Side-chain preferences of a nanobody against a DUF2249 protein

A site that combines a helix with an adjoining strand asks a binder to cover nonpolar surface while finding partners for charged side chains and exposed backbone groups. This was the problem posed to a 113-residue nanobody by a DUF2249 domain-containing protein from Terasakiella. All structures and effects on binding described here were computed by a predictive model, not measured in a laboratory.

Target sequence: MTIKANNNYPCDGKIPEGWDLPELKDRVEIKDNCVFADLTGLSAPTPMVGTLKILEQLSTEQHFEGLYPHSPIQLFPHLNENGWSWEVLEKTPKGVTLKIFKESKTA

Starting nanobody: DVQLQASGGGSVQAGGSLRLSCVASQNLSDDWILGWYRQVPGSQRERVALIQEGYIGYAGSVEGRFTISRDNAKNSIYLQMNNLKPEDSAVYYCRANEVRTYWGQGTQVTVSS

Predicted structure:
Amino acid sequence: MTIKANNNYPCDGKIPEGWDLPELKDRVEIKDNCVFADLTGLSAPTPMVGTLKILEQLSTEQHFEGLYPHSPIQLFPHLNENGWSWEVLEKTPKGVTLKIFKESKTA
Amino acid sequence: DVQLQASGGGSVQAGGSLRLSCVASQNLSDDWILGWYRQVPGSQRERVALIQEGYIGYAGSVEGRFTISRDNAKNSIYLQMNNLKPEDSAVYYCRANEVRTYWGQGTQVTVSS
């Protein structure tokens, strides 16, 4: 069993320049093309609003990884309407890590 | 590892219908992200439909014409495609994701004018 060779983990970069989300202070990390946010312990609507604001600021090469306390079902209509794809990267007792991205061109 | 076996493709005249099926090698609980994608050679793979925990979403180009469904007893995912158009011609792939992503081998849909 080798499923842990490339275990997903939080990005360790800096907060994106021009990011306007004080409610997510100290929760966002960026590494290369990955923007990560820990959205646990926040009250509605902050996880959804924060996610959508981050997605608006992603470059075309970046994707978002959000750690949510539960599957963020209320987010899905917004993702679908704006052409985002998503997948689960990890489930733990702490929550669910969701990758949100645009489909890449054919390899 | 999960194996997905897609079937139900074929040739049909514009306006026709097809039903795609995808059988999984194990149980797919409701929290799995299940979907159908399609791809024309040389183009980006496109998400067509997705189902997870009661949410169902469609690409705008197929909304109102396609219906995704699942049958947990048969470990199966379906895509009912009605009022097919030539631009729906593609290889269709089922996808399942829990913490890893699994793809079916694809099934060709060809819609003639």
């Amino acid at each position: 069993m080798t499923i842990k060779a490339n275990n997903n983990y939080p990005c360790d970069g800096k907060i994106p320049e021009g990011w306007d989300l004080p409610e997510l202070k100290d929760r966002v990390e960026i590494k290369d093309n990955c923007v990560f946010a820990d959205l646990t312990g926040l009250s509605a609507p902050t996880p959804m609003v924060g996610t959508l604001k981050i997605l608006e600021q992603l470059s075309t090469e970046q994707h978002f990884e959000g750690l949510y306390p539960h599957s963020p079902i209320q987010l899905f209509p917004h993702l679908n309407e704006n052409g985002w794809s998503w997948e689960v990267l990890e489930k733990t007792p702490k929550g669910v890590t969701l990758k949100i991205f645009k489909e890449s061109k054919t390899a | 590892d999960v194996q997905l076996q897609a079937s139900g493709g074929g040739s049909v005249q514009a306006g026709g219908s097809l039903r795609l099926s995808c059988v999984a090698s194990q149980n797919l609980s409701d929290d799995w992200i299940l979907g159908w994608y399609r791809q024309v050679p040389g183009s980006q793979r496109e998400r067509v439909a997705l189902i997870q925990e009661g949410y169902i979403g469609y690409a705008g180009s197929v909304e109102g014409r396609f219906t995704i469904s699942r049958d947990n007893a048969k470990n199966s995912i379906y895509l009912q495609m009605n009022n097919l158009k030539p631009e729906d011609s593609a290889v269709y792939y089922c996808r399942a994701n829990e913490v890893r992503t699994y793809w079916g081998q694809g099934t060709q849909v060809t819609v003639s004018s």

Residues were numbered sequentially along each chain, without an antibody numbering scheme. In the starting model, the nanobody's CDR2 loop met the target's helical residues Ile73, Phe76, Pro77 and Asn80, together with Trp86 on the strand. CDR1 and CDR3 engaged that strand between Trp86 and Lys91. Each candidate carried one substitution in the nanobody, made on the running best.

Asn97Gln, in CDR3, left predicted binding about level with the start. Both amides lay against target Glu87 and hydrogen-bonded to the Val88 backbone. The longer glutamine added packing against Val88, but binder Thr101 lost its hydrogen bond to Glu87 and binder Gln44 its contact with target Lys105. These changes may have cancelled, and the starting design was retained.

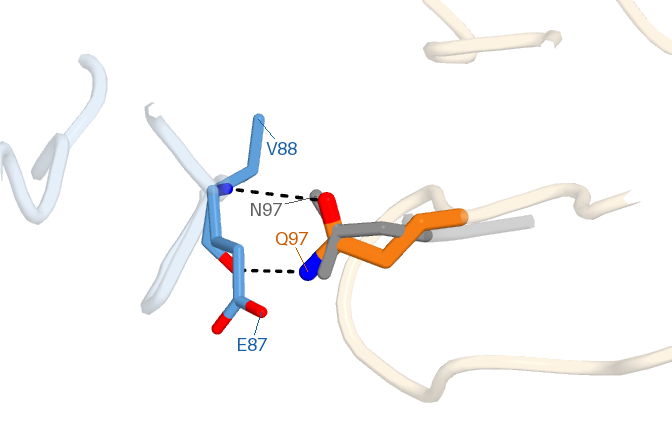
Asn97Gln is shown with the old side chain in gray, the new one in orange, and target Glu87 and Val88 in blue. The close-ups each come from a single predicted structure, whose polar contacts are dashed; the discussion ignores those that don't recur across predictions.

Tyr55Leu, in CDR2, brought a large predicted loss. The tyrosine had rested against target Phe76, Pro77 and Trp86, and with leucine the model could not place the nanobody reliably. Hydrophobicity alone seemed insufficient for this cluster of rings, which may call for a broad aromatic face.

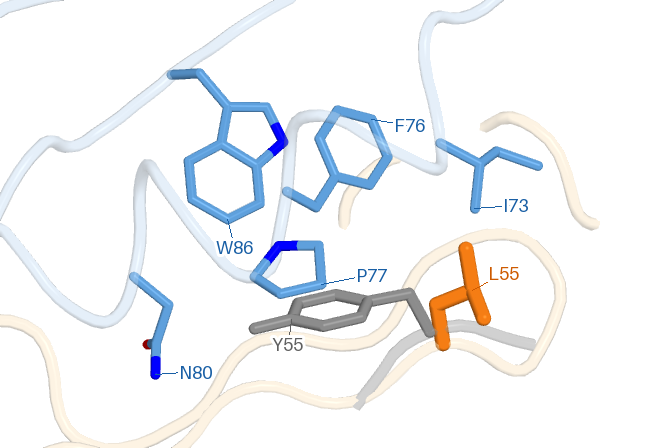
Tyr55Leu is laid onto the earlier pose beside target Ile73, Phe76, Pro77, Asn80 and Trp86.

The calculation favored Glu98Gln, in CDR3. Glutamate had formed a salt bridge with target Lys91, whereas the neutral glutamine leaned against Val88. Binder Val99 gained a backbone-to-backbone hydrogen bond with Val88 and binder Glu53 reached target Ser71, although the bond from binder Thr101 to target Glu87 disappeared. Closer pairing with the strand plausibly outweighed the lost ion pair. This candidate became the running best.

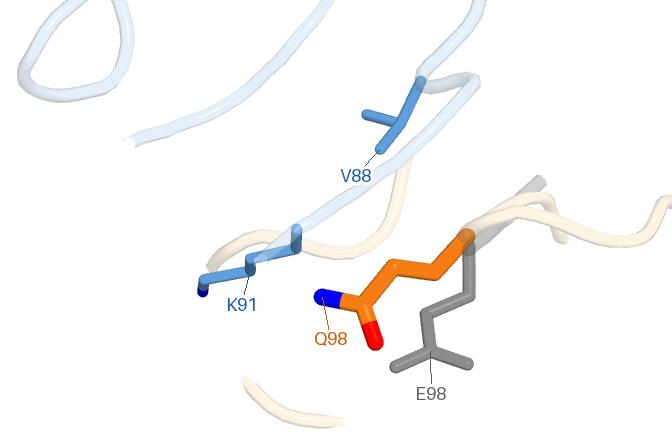
Glu98Gln appears with target Val88 and Lys91.

With Gln98 in place, Asn97Gln made no appreciable difference to the prediction. The contact with target Glu87 and the bond to the Val88 backbone persisted, while binder Val99 lost touch with target Leu89. The extra methylene added no new interaction and was not adopted.

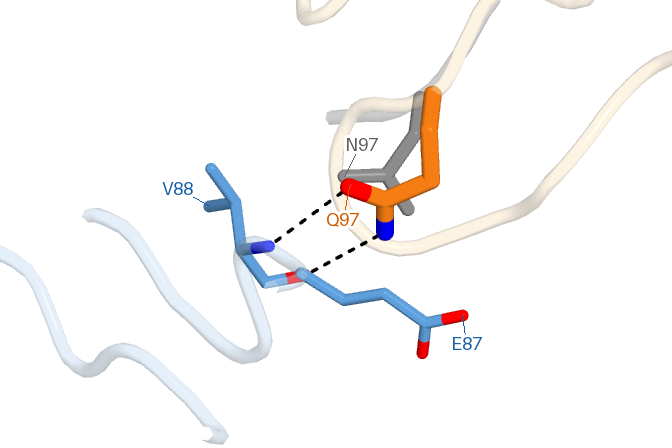
Asn97Gln is drawn beside target Glu87 and Val88.

Tyr55Asn was far less likely to bind, by the model. No dependable complex emerged, probably because a short amide could not cover the surface that tyrosine had occupied across target Phe76, Pro77 and Trp86.

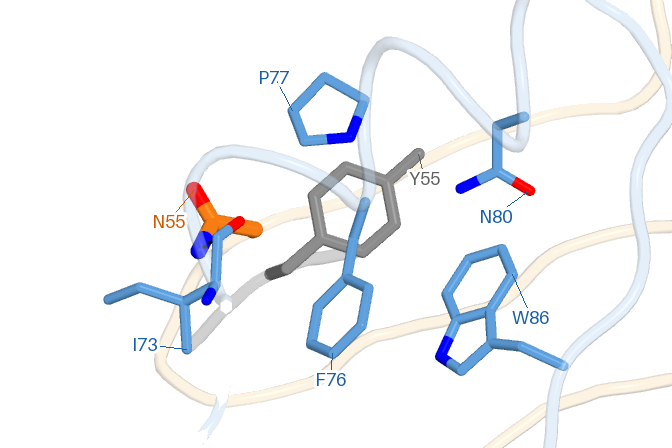
Tyr55Asn is shown with target Ile73, Phe76, Pro77, Asn80 and Trp86.

Tyr55Lys was strongly disfavored by the calculation, which left the binding geometry uncertain. Lysine offered length but no flat face for target Phe76, Pro77 and Trp86, and burying its charge among them would presumably have been costly.

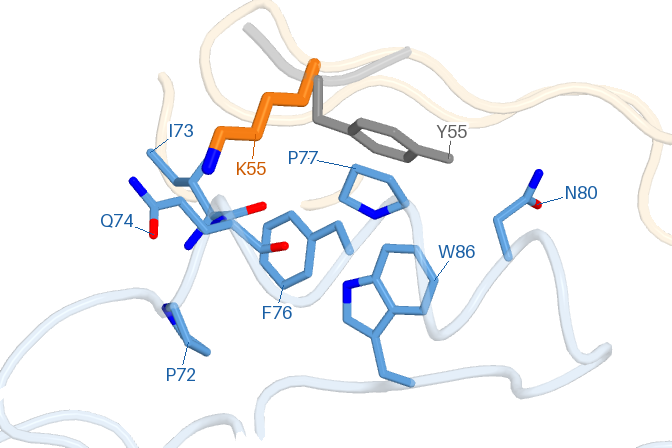
Tyr55Lys is superimposed on the earlier pose, with target residues including Phe76, Pro77, Asn80 and Trp86.

In CDR1, Asp31Ile gave neither a predicted gain nor a loss. The salt bridge to target Lys91 vanished, and isoleucine found no lasting partner. Binder Trp32 instead met target Val88, Glu90 and Lys91, while binder Ile33 withdrew from Trp86 and Glu87 and binder Glu53 from Ser71. The nanobody had apparently exchanged one set of contacts for a comparable one, and Asp31 was kept.

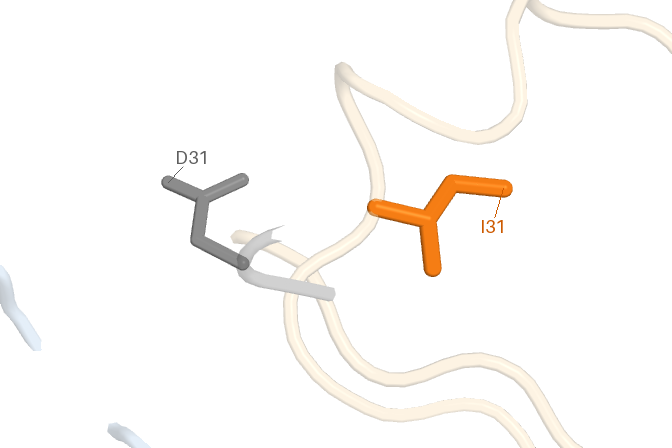
Asp31Ile is shown with the old binder laid onto the new pose and no target residue near enough to draw.

A large predicted loss followed from Asp31Pro, for which no trustworthy arrangement was found. Removing the salt bridge to target Lys91 could hardly be the whole cause, since isoleucine had been tolerated. Proline's constrained ring and missing backbone NH may have distorted CDR1.

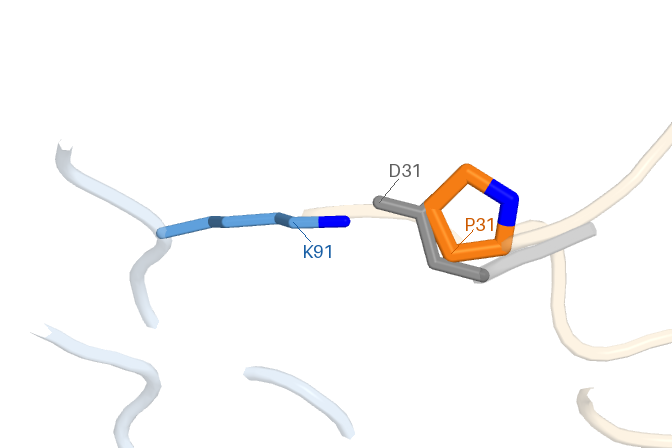
Asp31Pro appears beside target Lys91.

Ile33Trp, also in CDR1, made binding much less likely in the model. Isoleucine had fitted against target Trp86, Glu87 and Val88, whereas the variant had no well-defined position on the target. The indole was probably too bulky for the space beside the strand.

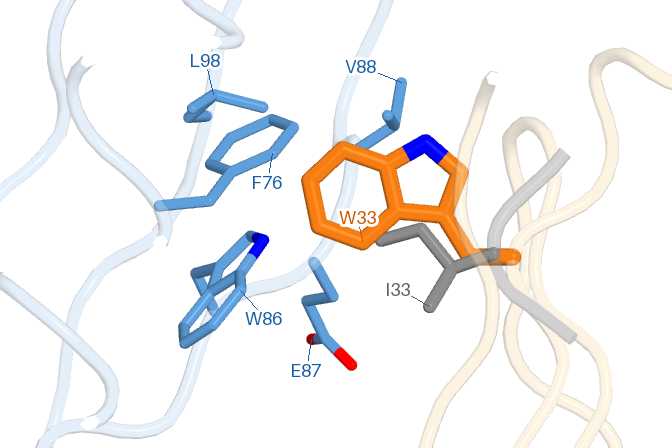
Ile33Trp is drawn among target Phe76, Trp86, Glu87, Val88 and Leu98.

The calculation heavily disfavored Gly57Tyr, in CDR2. Glycine had only grazed target Asn80, yet its replacement left the complex unresolved. A large ring may have crowded the helix, or the loop may have depended on glycine's backbone freedom.

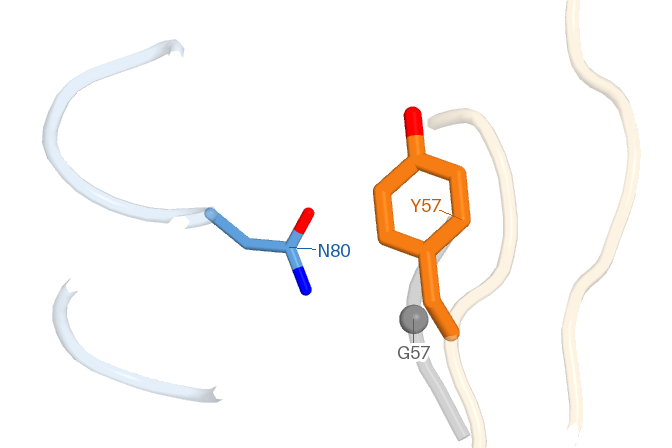
Gly57Tyr is shown next to target Asn80.

Val99Tyr, in CDR3, produced a steep predicted loss. Valine had contacted target Leu89 and Glu90 while its backbone bonded to that of Val88, and the variant could not be placed with any certainty. Compact, beta-branched valine suits an extended backbone, so the larger tyrosine may have disrupted this pairing.

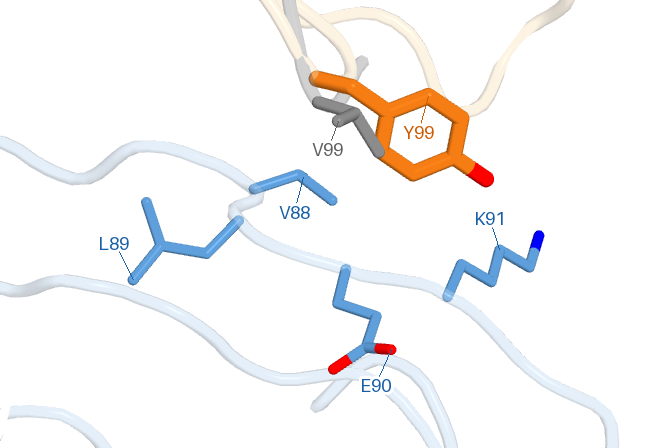
Val99Tyr appears with target Val88, Leu89, Glu90 and Lys91.

Gln52His, in CDR2, produced a predicted gain. Like glutamine, histidine touched target Phe76 and hydrogen-bonded to Trp86, and nearby binder Tyr55 now also lay against target Asn80. The imidazole may have preserved the polar interaction while presenting a flatter, more rigid surface to the aromatic residues. His52 was carried forward alongside Gln98.

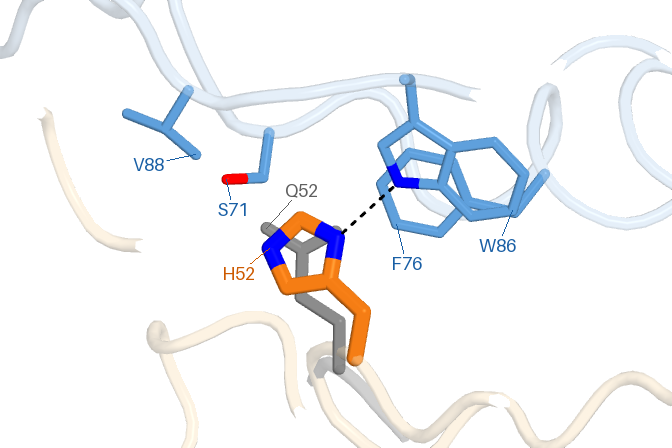
Gln52His is drawn with target Ser71, Phe76, Trp86 and Val88.

The model was indifferent to Arg100Lys, in CDR3. Neither side chain engaged the target consistently, and the exchange preserved the positive charge, so the interface probably had little to respond to. Arg100 remained.

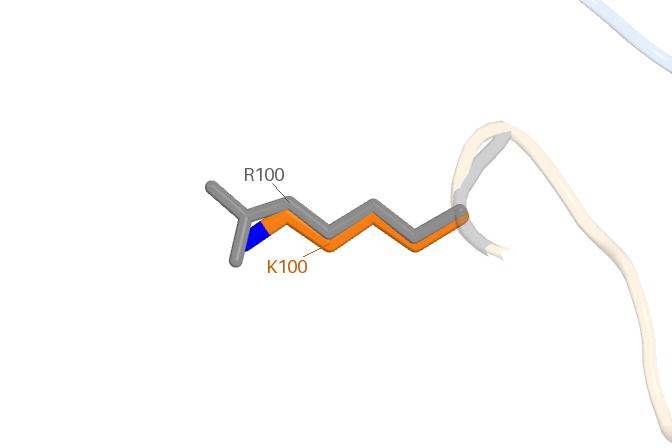
Arg100Lys is shown with no target residue close enough to include.

On the running best containing His52 and Gln98, Asn97Gln was favored by the calculation. Its own contacts were unchanged, namely packing with target Glu87 and a hydrogen bond to the Val88 backbone. Elsewhere, packing was gained between binder Asp31 and target Lys91 and between binder Gln98 and target Val88, while binder Val99 parted from target Leu89. Because the same substitution had been neutral before His52 arrived, its benefit appeared to depend on that residue, although the contacts did not show how. Gln97 joined the running best.

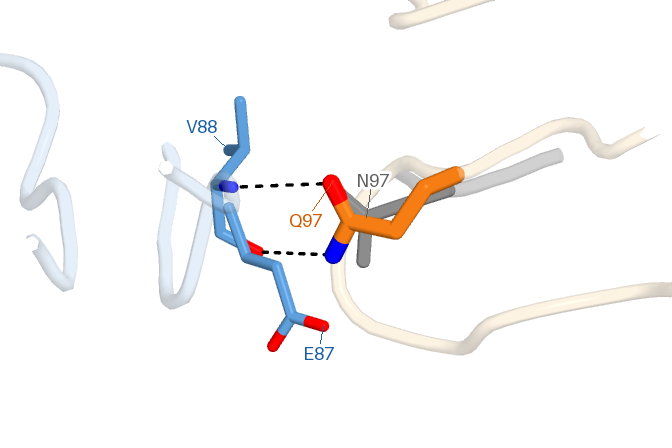
Asn97Gln appears alongside target Glu87 and Val88.

Asp31Gln was less likely to bind, by the model. Glutamine still lay against target Lys91 but could not form the salt bridge. The charge thus seemed useful in this arrangement, and its loss in the earlier isoleucine candidate may have been offset by the new contacts of binder Trp32, which did not appear here.

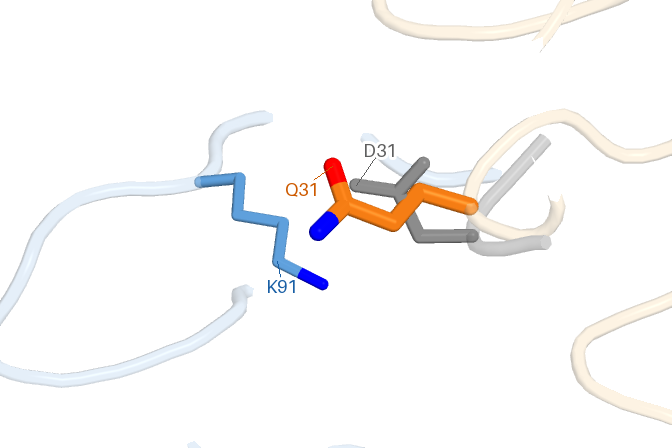
Asp31Gln is drawn next to target Lys91.

Repeated on this background, Tyr55Asn gave a large predicted loss. Tyrosine by now contacted target Phe76, Pro77, Asn80 and Trp86 and hydrogen-bonded to Asn80. Asparagine, although capable of hydrogen bonding, presumably lacked the reach and area to replace it, and the model settled on no clear complex.

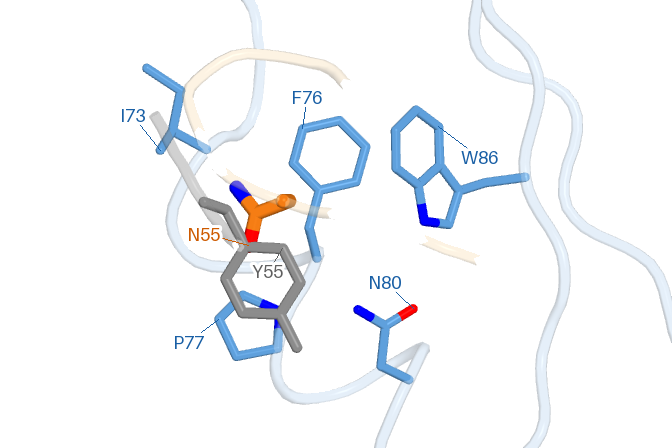
Tyr55Asn appears among target Ile73, Phe76, Pro77, Asn80 and Trp86.

His52Trp was sharply disfavored by the calculation. Histidine's contact with target Phe76 and bond to Trp86 gave way to an uncertain placement of the whole nanobody. Tryptophan is also aromatic and can donate a hydrogen bond, so size was the likely obstacle at a position that had accepted glutamine and histidine.

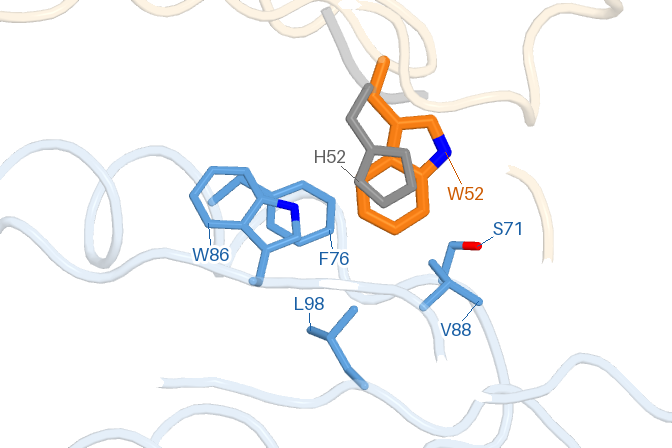
His52Trp is shown with target Ser71, Phe76, Trp86, Val88 and Leu98.

Gly57Ser resulted in a predicted loss. Serine formed a hydrogen bond to target Asn80, which glycine had merely brushed, so the contacts alone did not explain the outcome. Together with the larger penalty for tyrosine, it suggested tight space or a backbone conformation best suited to glycine.

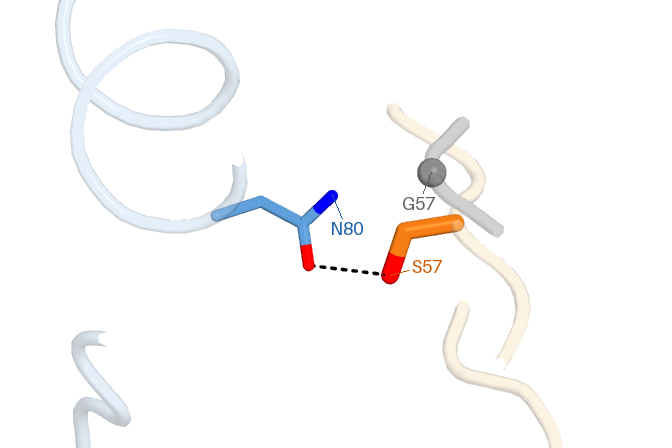
Gly57Ser is drawn beside target Asn80.

Tyr55Leu, applied to the updated running best, was far less likely to bind in the model, and no reliable geometry was obtained. Leucine had no hydroxyl for target Asn80 and no ring for Phe76, Pro77 and Trp86. As with asparagine and lysine, the missing aromatic surface was the probable cause.

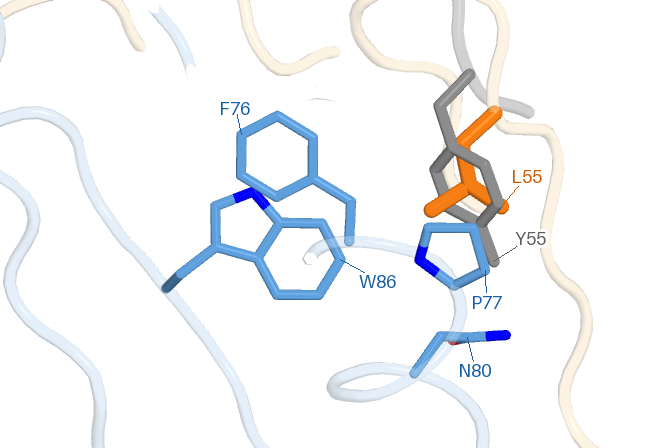
Tyr55Leu is overlaid on the earlier pose with target Phe76, Pro77, Asn80 and Trp86.

The best design overall was Gln52His/Asn97Gln/Glu98Gln, which showed a large predicted gain over the start and a confidently modelled interface.

Final nanobody: DVQLQASGGGSVQAGGSLRLSCVASQNLSDDWILGWYRQVPGSQRERVALIHEGYIGYAGSVEGRFTISRDNAKNSIYLQMNNLKPEDSAVYYCRAQQVRTYWGQGTQVTVSS

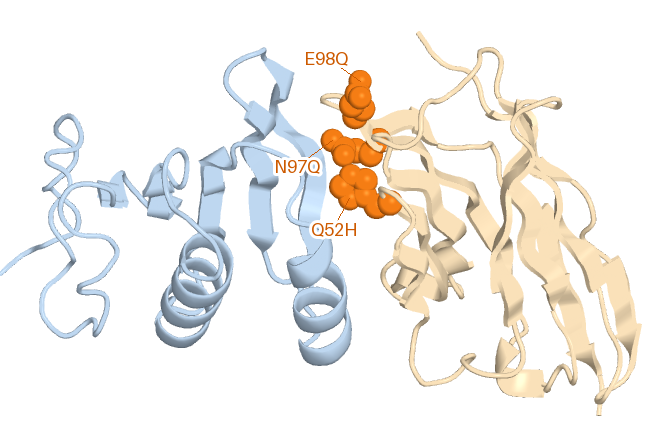
The whole final complex is shown with the target in pale blue, the binder in pale orange and the side chains that differ from the start as orange spheres.

Taken together, the predictions favored a binder that covered the target's Phe76 and Trp86 with tyrosine at position 55 and a small, hydrogen-bonding ring at 52, with glycine retained at 57. Along the target strand they favored compact branched residues at binder positions 33 and 99, neutral glutamine at 98 and, in the presence of His52, glutamine at 97, with CDR3 bonding to the backbone of target Val88. Binder Asp31 was preferred to glutamine opposite target Lys91. The salt bridge from binder Arg95 to target Glu87 and the hydrogen bonds from binder Arg47 and Tyr58 to target Asn80 persisted, but were not tested by substitution. The changes to avoid, by the model, were nonaromatic replacements for Tyr55, bulky rings at 33, 52, 57 or 99, even a small side chain at 57, and proline at 31.